# Substitutions in a nanobody directed at CutA

The starting design was a 118-residue nanobody modelled against the helices and neighbouring loops and strands of CutA, a divalent-cation tolerance protein from Sphingomonadaceae.

Target sequence: MSDIALLQTTFGTAEEAEAVARVLVEEGLAACVNVMASCTSIFHWKDAVQTEVETPVLFKTSMARALALRDRLIELHSYDLPMIELWPAAATEDGARWIEETLAR

Starting binder: QVQLQESGGGLVQPGGSLRLSCAASGSFSGINVVGWYRQVPGKERELVATIFINGATYFADSARGRFTISRGNAKNTVYLQMNNLKPEDTAVYYCWSTAKGKSYGGTWGQGTQVTVSS

A model of the two together, with the target as the first chain:
Amino acid sequence: MSDIALLQTTFGTAEEAEAVARVLVEEGLAACVNVMASCTSIFHWKDAVQTEVETPVLFKTSMARALALRDRLIELHSYDLPMIELWPAAATEDGARWIEETLAR
Amino acid sequence: QVQLQESGGGLVQPGGSLRLSCAASGSFSGINVVGWYRQVPGKERELVATIFINGATYFADSARGRFTISRGNAKNTVYLQMNNLKPEDTAVYYCWSTAKGKSYGGTWGQGTQVTVSS
């Protein structure tokens, strides 16, 4: 098992999620992006509990590129305050090698 | 309410050029991203090109090198310049955008037909 970096965020629509994902893959910051089915987000905002439909996205990259990916994601995201979670994950040796080779292009 | 209107579609011979426009109207807090999508009957819409407020762009492989995307001087219009058009570029072209800030949705235009045939 070798470590890779995972980043997760949500977008207001699948269209925005796809547009951002494609830029981040094109720029070599993410090796793979999973644009997921919509979710229901429940949260406090401006003194009320809000309910919104969002599109969750999981980015897969190397540990070396994780912070650059995060910073670029913030620049591209439409939200003023996007929630972005970053963590290391153990991947198969072949999976981690594929990520490194993909990002080296 | 934000509304988008595409224009510039039409019939053109292979090798020709068209410039599509996407104009935004209504209440608008600022465009974060504009995407051009296209749809061939019987297929899902596919992303062709995007431009973000910060200048980042993306082009699908089918468009790369032939299409360019730009914002107009008034910042409420985005252009897709399509050069060296091929029959496989025939589709309805839609613009889509979302606003900067807390945005829980985007807006689609009504579409403009592009037909490339001899």
């Amino acid at each position: 098992m070798s470590d890779i970096a995972l980043l997760q965020t949500t977008f207001g629509t699948a269209e925005e999620a796809e547009a951002v994902a494609r830029v981040l893959v094109e720029e070599g910051l993410a090796a793979c992006v999973n644009v997921m089915a919509s979710c229901t987000s429940i949260f406090h905002w401006k003194d009320a509990v809000q309910t919104e439909v969002e599109t969750p996205v999981l980015f897969k990259t190397s540990m070396a590129r994780a912070l650059a990916l995060r910073d670029r994601l913030i620049e591209l995201h439409s939200y003023d305050l996007p929630m972005i979670e970053l963590w290391p994950a153990a991947a198969t040796e072949d999976g981690a090698r594929w990520i490194e080779e993909t990002l080296a292009r | 309410q934000v509304q988008l209107q595409e224009s510039g579609g039409g019939l053109v011979q292979p090798g020709g050029s068209l410039r599509l426009s996407c104009a935004a109207s209504g209440s608008f807090s600022g465009i974060n991203v504009v995407g051009w999508y296209r749809q061939v009957p019987g297929k899902e819409r596919e992303l062709v090109a995007t431009i973000f407020i910060n200048g980042a762009t993306y082009f699908a492989d089918s468009a790369r090198g032939r299409f360019t995307i730009s914002r107009g001087n008034a910042k409420n219009t985005v252009y897709l310049q399509m050069n060296n058009l091929k029959p496989e570029d025939t589709a309805v072209y839609y613009c889509w955008s979302t606003a900067k800030g807390k945005s829980y949705g985007g807006t689609w235009g009504q579409g403009t037909q592009v037909t490339v045939s001899s």

Binder Phe52, in CDR2, rested on a hydrophobic helical patch, while CDR3 followed the target loop around Ser78 and Tyr79. Framework residues met target Glu15, Glu18 and Glu26. Numbering is sequential along each chain, not by an antibody scheme.

Nothing was measured experimentally; all structures and binding effects were computed. Each variant was made from the baseline, the best design up to that point.

1. Binder Phe52 was changed to Asp, Lys102 to Gly and Gly105 to Tyr. Phe52 had covered target Ala19, Val20, Val23 and Leu76, Lys102 had leaned on Tyr79, and Gly105 had grazed Gly12 and Thr13. If made, these substitutions would be expected to compromise binding severely. No reliable pose emerged. A charge on the hydrophobic patch was a plausible cause, though not isolated.

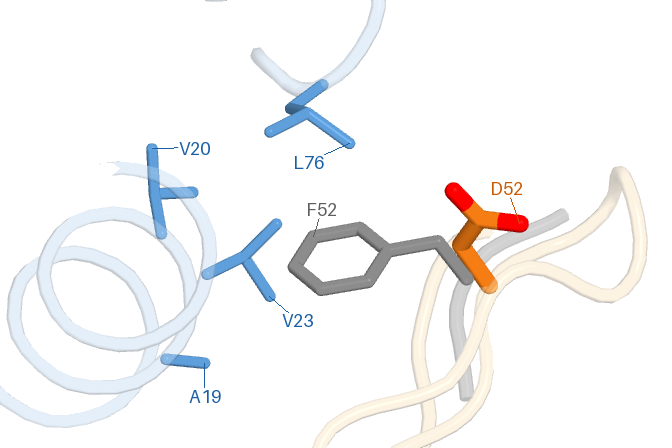
Phe52 to Asp, overlaid on the earlier pose, with the old side chain gray, the new orange, and target Ala19, Val20, Val23 and Leu76 blue. Only one of the repeated predictions is pictured each time, with dashes for its possible hydrogen bonds; the text follows the consensus of the predictions, so the two can differ.

2. Binder Asn54, which had skirted target Arg72, Glu75 and Leu76, went to Lys, and Tyr58, hydrogen-bonded to target Arg22, went to Phe. Afterwards, the binder was predicted to bind far more loosely. In a shifted pose, Lys54 bonded to the target backbone at Ile74, His77 and Tyr79, and Phe58 met Val23, Glu26 and Glu27. Binder Asn32 and Tyr37 lost contacts, perhaps outweighing those gains.

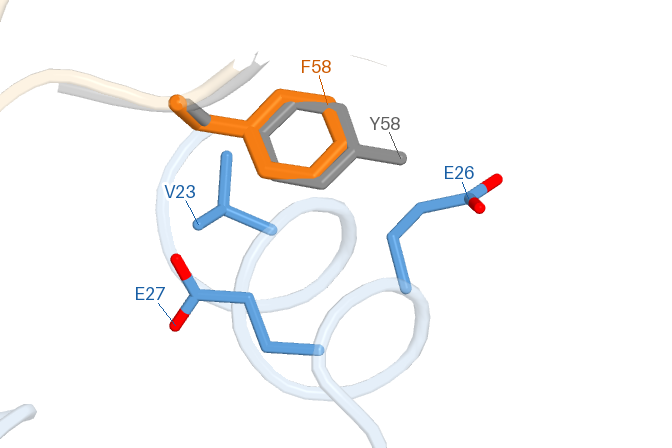
Tyr58 to Phe near target Val23, Glu26 and Glu27, with the old binder overlaid on the new pose.

3. Binder Phe52, on the hydrophobic patch, was changed to Leu alone. In that event, predicted affinity fell sharply. The binder could not be placed with confidence, suggesting that hydrophobicity was insufficient and the patch needed a broad, flat ring.

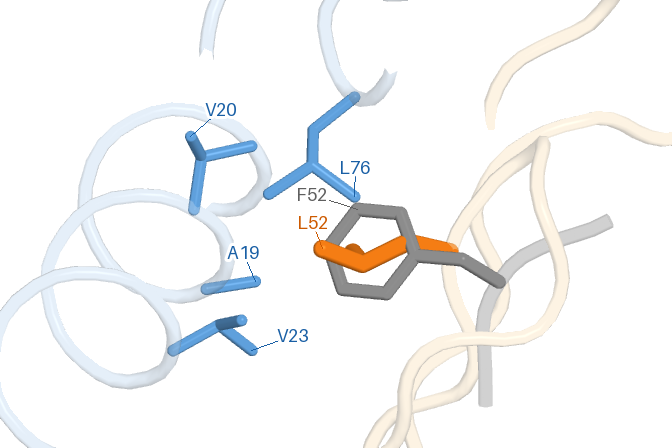
Phe52 to Leu beside target Ala19, Val20, Val23 and Leu76.

4. Binder Gly101, whose backbone had hydrogen-bonded to that of target Ser78 and Tyr79, went to Ser. This would be expected to weaken binding greatly. Ser101 held no stable contact, and binder Lys100 lost target His77 and Ser78. The close approach of the two backbones may have required glycine's small size or flexibility.

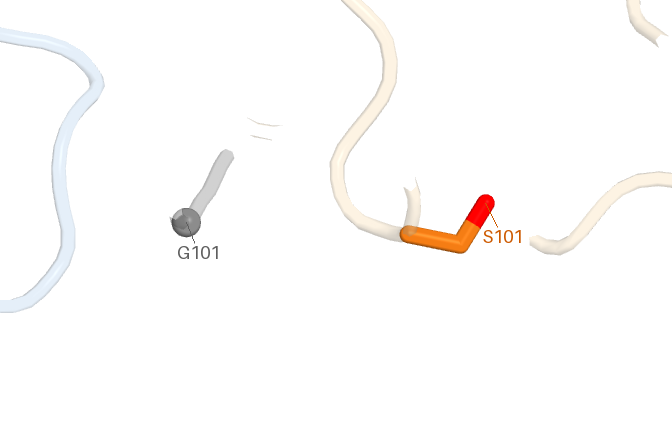
Gly101 to Ser, with the old binder overlaid on the new pose and no target residue near enough to draw.

5. Binder Ala56, in marginal contact with target Arg72 and Leu76, went to Gln. After this substitution, the binder was predicted to bind more loosely. Gln56 gained a hydrogen bond to target Arg72, so the contacts did not explain the decline.

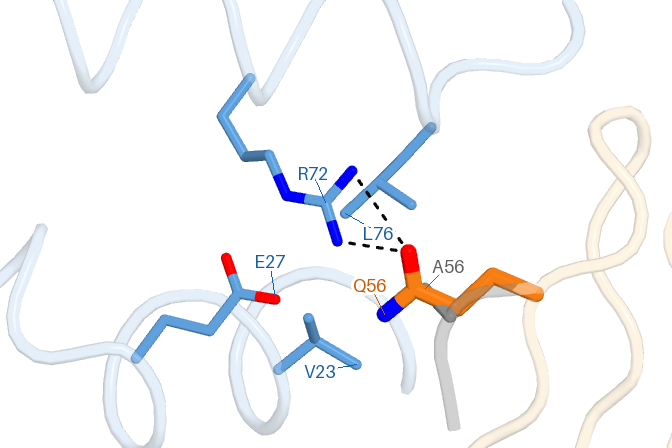
Ala56 to Gln among target Val23, Glu27, Arg72 and Leu76.

6. Binder Val33 went to Leu, Trp96 to Tyr and Lys102 to Leu. Val33 had grazed target Ala19, Trp96 had spanned Thr13, Glu15 and Glu16, and Lys102 had touched Tyr79. Affinity was predicted to decrease steeply. Leu33 reached target Glu16, and Tyr96 hydrogen-bonded to Thr13 while keeping Glu15, but Leu102 found no lasting partner. The smaller ring or the missing lysine could have been responsible.

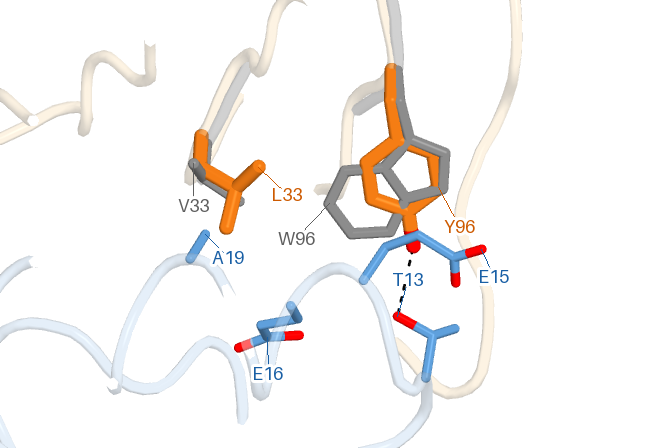
Trp96 to Tyr and Val33 to Leu near target Thr13, Glu15, Glu16 and Ala19.

7. Binder Phe52 went to Ile, Ser103 to Ile and Tyr104 to Phe. Phe52 had occupied the hydrophobic patch, Ser103 had brushed target Gly12, Ser78 and Tyr79, and Tyr104 had lain against Glu52 and Glu54. Together, these would be expected to impair binding badly. No dependable pose remained. As with leucine, losing the ring at binder position 52 may have sufficed.

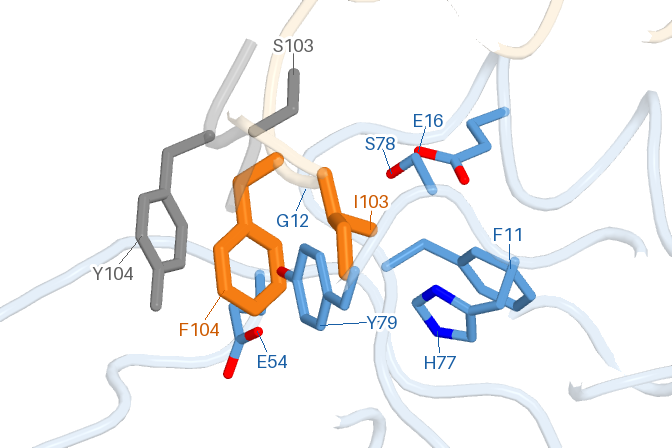
Tyr104 to Phe and Ser103 to Ile, overlaid on the earlier pose, near target Gly12, Glu54, Ser78 and Tyr79.

8. Binder Tyr58, which had rested against and hydrogen-bonded to target Arg22, went to Trp. Afterwards, the binder was predicted to bind tighter, and this variant became the baseline. Trp58 gave up the hydrogen bond but covered both Arg22 and Glu26 of the target. Broad contact along the helix apparently mattered more than the hydroxyl.

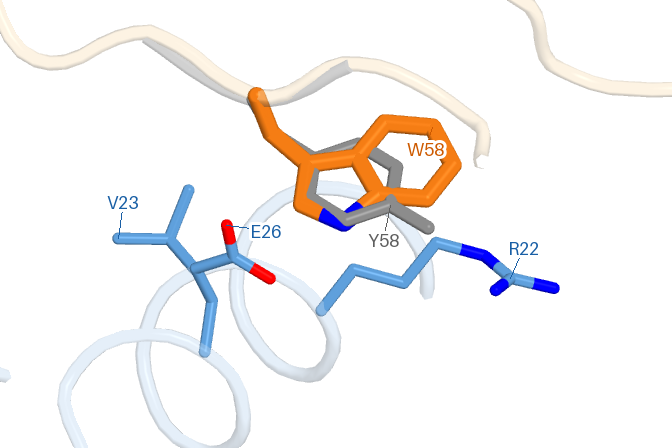
Tyr58 to Trp beside target Arg22, Val23 and Glu26.

9. Binder Phe52, on the hydrophobic patch, went to Gln, and Gly101, bonded to the backbone of target Ser78, went to Arg. With both, expected affinity dropped greatly. No trustworthy pose was found. Each position had already been sensitive alone, so either substitution could have caused this.

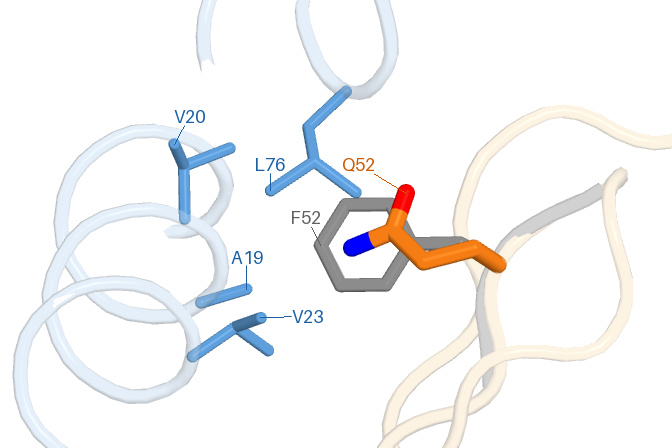
Phe52 to Gln, overlaid on the earlier pose, with target Ala19, Val20, Val23 and Leu76.

10. Binder Ser103 went to Asn, Tyr104 to Arg and Gly106 to Phe. Tyr104 had contacted target Glu52, Glu54 and Tyr79, while the others had made only glancing contacts. If introduced, these would be expected to weaken binding. Arg104 formed a salt bridge with target Glu52 and bonded to the Val53 backbone, Phe106 met Glu15, and Asn103 grazed Tyr79. These gains perhaps failed to repay the lost tyrosine packing.

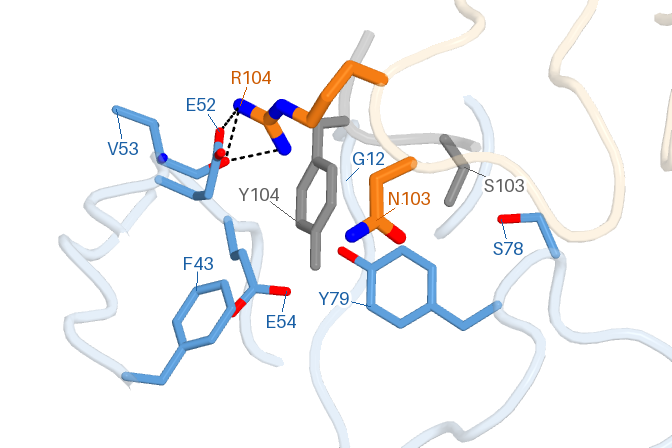
Tyr104 to Arg and Ser103 to Asn near target Glu52, Val53, Glu54 and Tyr79.

11. Binder Asn32, which had hydrogen-bonded to the backbone of target Leu76 and touched Ser78, went to Gln. The binder was then predicted to bind about as before, and the baseline stayed. Gln32 added a bond to the target backbone at Glu75 and contact with His77, possibly offset by the cost of ordering a longer side chain.

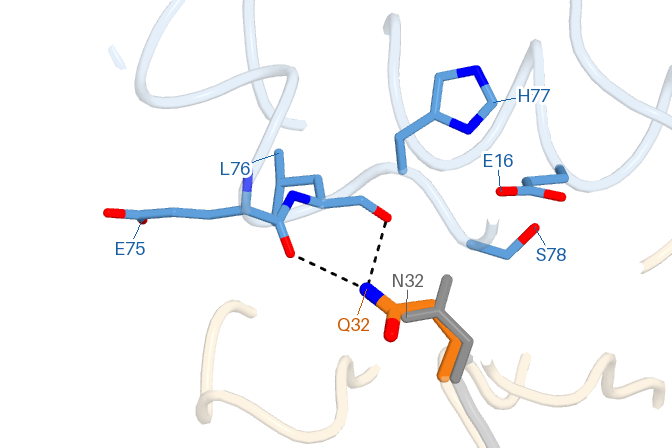
Asn32 to Gln beside target Glu75, Leu76, His77 and Ser78.

12. Binder Gly101, paired with target Ser78, went to Pro, and Tyr104, against target Glu52, Glu54 and Tyr79, went to Leu. In this case, computed affinity decreased sharply. The binder's placement was uncertain. Proline, rigid and lacking a backbone NH, plausibly disrupted the pairing, although Leu104 may have contributed.

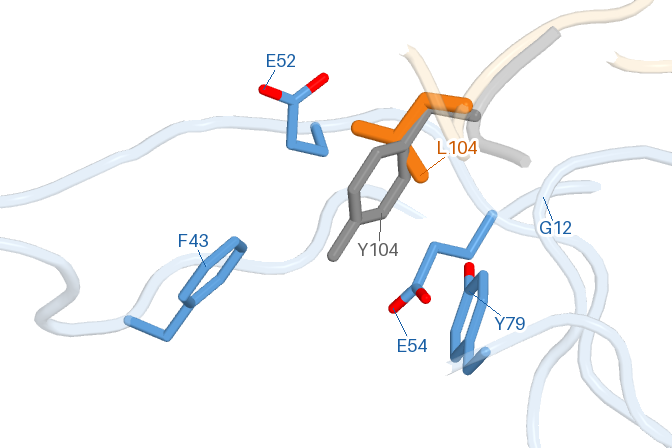
Tyr104 to Leu near target Phe43, Glu52, Glu54 and Tyr79.

13. Binder Val33 went to Ser, Lys100 to Arg and Tyr104 to Phe. Val33 had brushed target Ala19, Lys100 had held His77 and Ser78, and Tyr104 had covered Glu52, Glu54 and Tyr79. The combination would be expected to compromise binding. Ser33 bonded to the backbone of target Ser78, Arg100 formed a salt bridge with Asp80, and Phe104 met Phe43, Glu54 and Met83. These contacts belonged to a different, apparently less favorable pose.

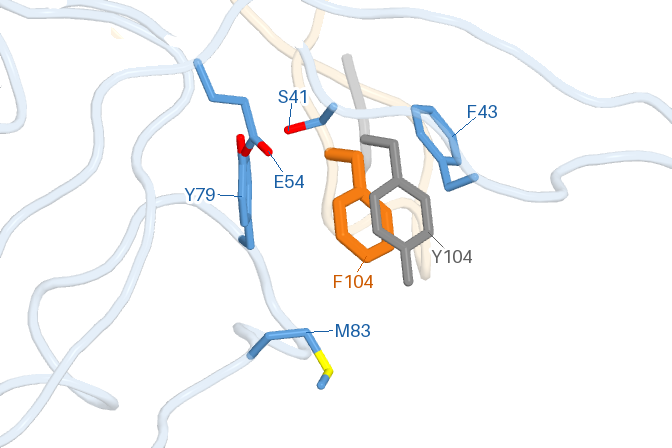
Tyr104 to Phe near target Phe43, Glu54 and Met83, with the old binder overlaid on the new pose.

14. Binder Ser103 went to Gly, Tyr104 to Phe and Gly106 to Asp. Ser103 had skimmed target Gly12, Ser78 and Tyr79, Tyr104 had met Glu52, Glu54 and Tyr79, and Gly106 had grazed Thr13. Afterwards, the binder was predicted to bind much more loosely. Without a credible pose, the cause remained unclear, though the acidic target surface may have repelled Asp106.

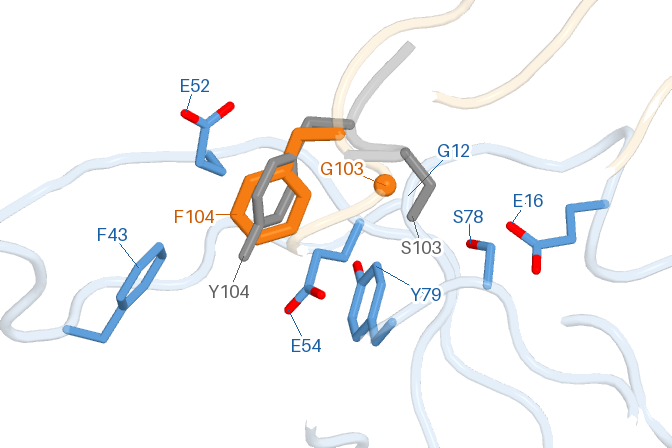
Tyr104 to Phe and Ser103 to Gly near target Gly12, Glu52, Glu54 and Tyr79.

15. Binder Asn32, which had held target Leu76 and Ser78, went to His, and Ala56, just reaching target Arg72 and Leu76, went to Thr. Predicted affinity increased, and both entered the baseline. His32 bonded to the target backbone at Leu76 and Ser78 and touched His77, while Thr56 bonded to Arg72 and nestled against Val23 and Leu76. Binder Trp58 gained target Val23, although binder Lys100 lost its contacts. Unlike glutamine, threonine extended coverage of the hydrophobic patch, which may have helped, but neither substitution was tested alone.

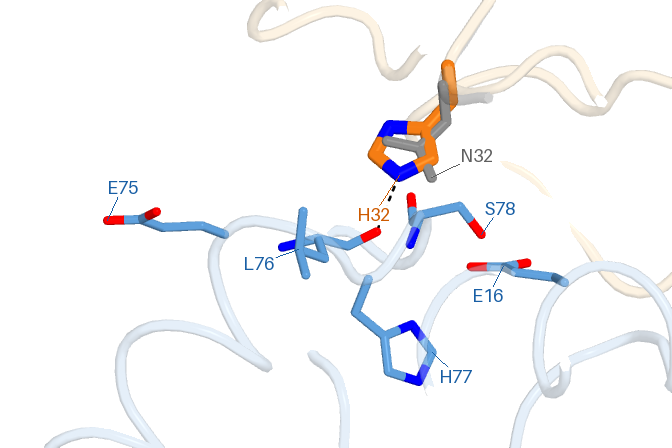
Asn32 to His beside target Leu76, His77 and Ser78.

16. Binder Thr98 went to Leu, Tyr104 to Ser and Gly105 to Arg. Thr98 had grazed target Glu16 and Ser78, Tyr104 had covered Phe43, Glu52, Glu54 and Tyr79, and Gly105 had brushed Thr13. If made, these would be expected to improve binding, and all were carried forward. Leu98 lay against target Glu16, Ser104 had no persistent partner, and Arg105 formed a salt bridge with Glu52. Binder Lys102 gained target Phe43 and Tyr79 and a salt bridge to Glu54. Charge pairing plausibly outweighed the missing ring and contacts lost by binder His32, Tyr37 and Trp96, though no substitution was isolated.

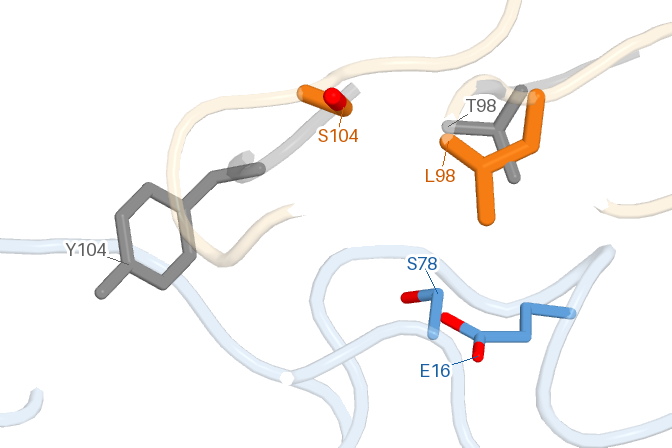
Tyr104 to Ser and Thr98 to Leu with target Glu16 and Ser78, the old binder overlaid on the new pose.

Variant 16 was the best overall, with a confidently modelled interface and far better predicted binding than the start. It carried His32, Thr56, Trp58, Leu98, Ser104 and Arg105.

Final binder: QVQLQESGGGLVQPGGSLRLSCAASGSFSGIHVVGWYRQVPGKERELVATIFINGTTWFADSARGRFTISRGNAKNTVYLQMNNLKPEDTAVYYCWSLAKGKSSRGTWGQGTQVTVSS

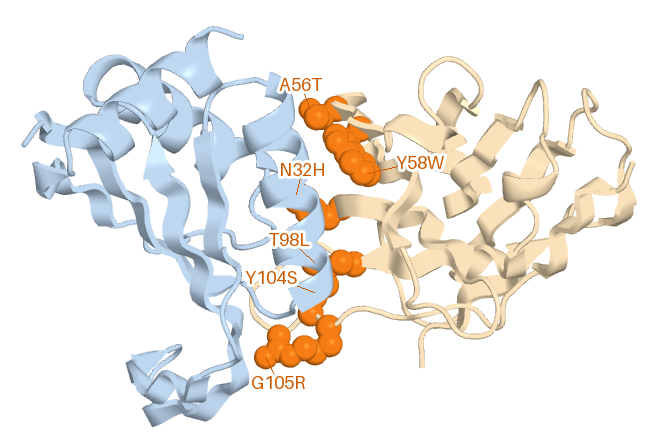
The final complex, with the target pale blue, the binder pale orange and side chains differing from the start as orange spheres.

On the target's helices, the predictions favored aromatic binder residues: Phe52 over Ala19, Val20, Val23 and Leu76, and Trp58 along Arg22, Val23 and Glu26. At the target's Ser78 loop, they favored backbone pairing through binder Gly101. Compact Thr56 and hydrogen-bonding His32 were favored as a pair. Across the acidic surface, the preferred binder placed bulky Trp96 and Leu98 against target Glu16, and basic Arg64, Lys102 and Arg105 opposite target Glu26, Glu54 and Glu52, respectively. Binder Tyr104 was dispensable in that setting. The predictions argued against replacing Phe52 with aliphatic or polar residues, adding a side chain at Gly101, putting glutamine at position 56, or treating extra hydrogen bonds as sufficient evidence of improvement.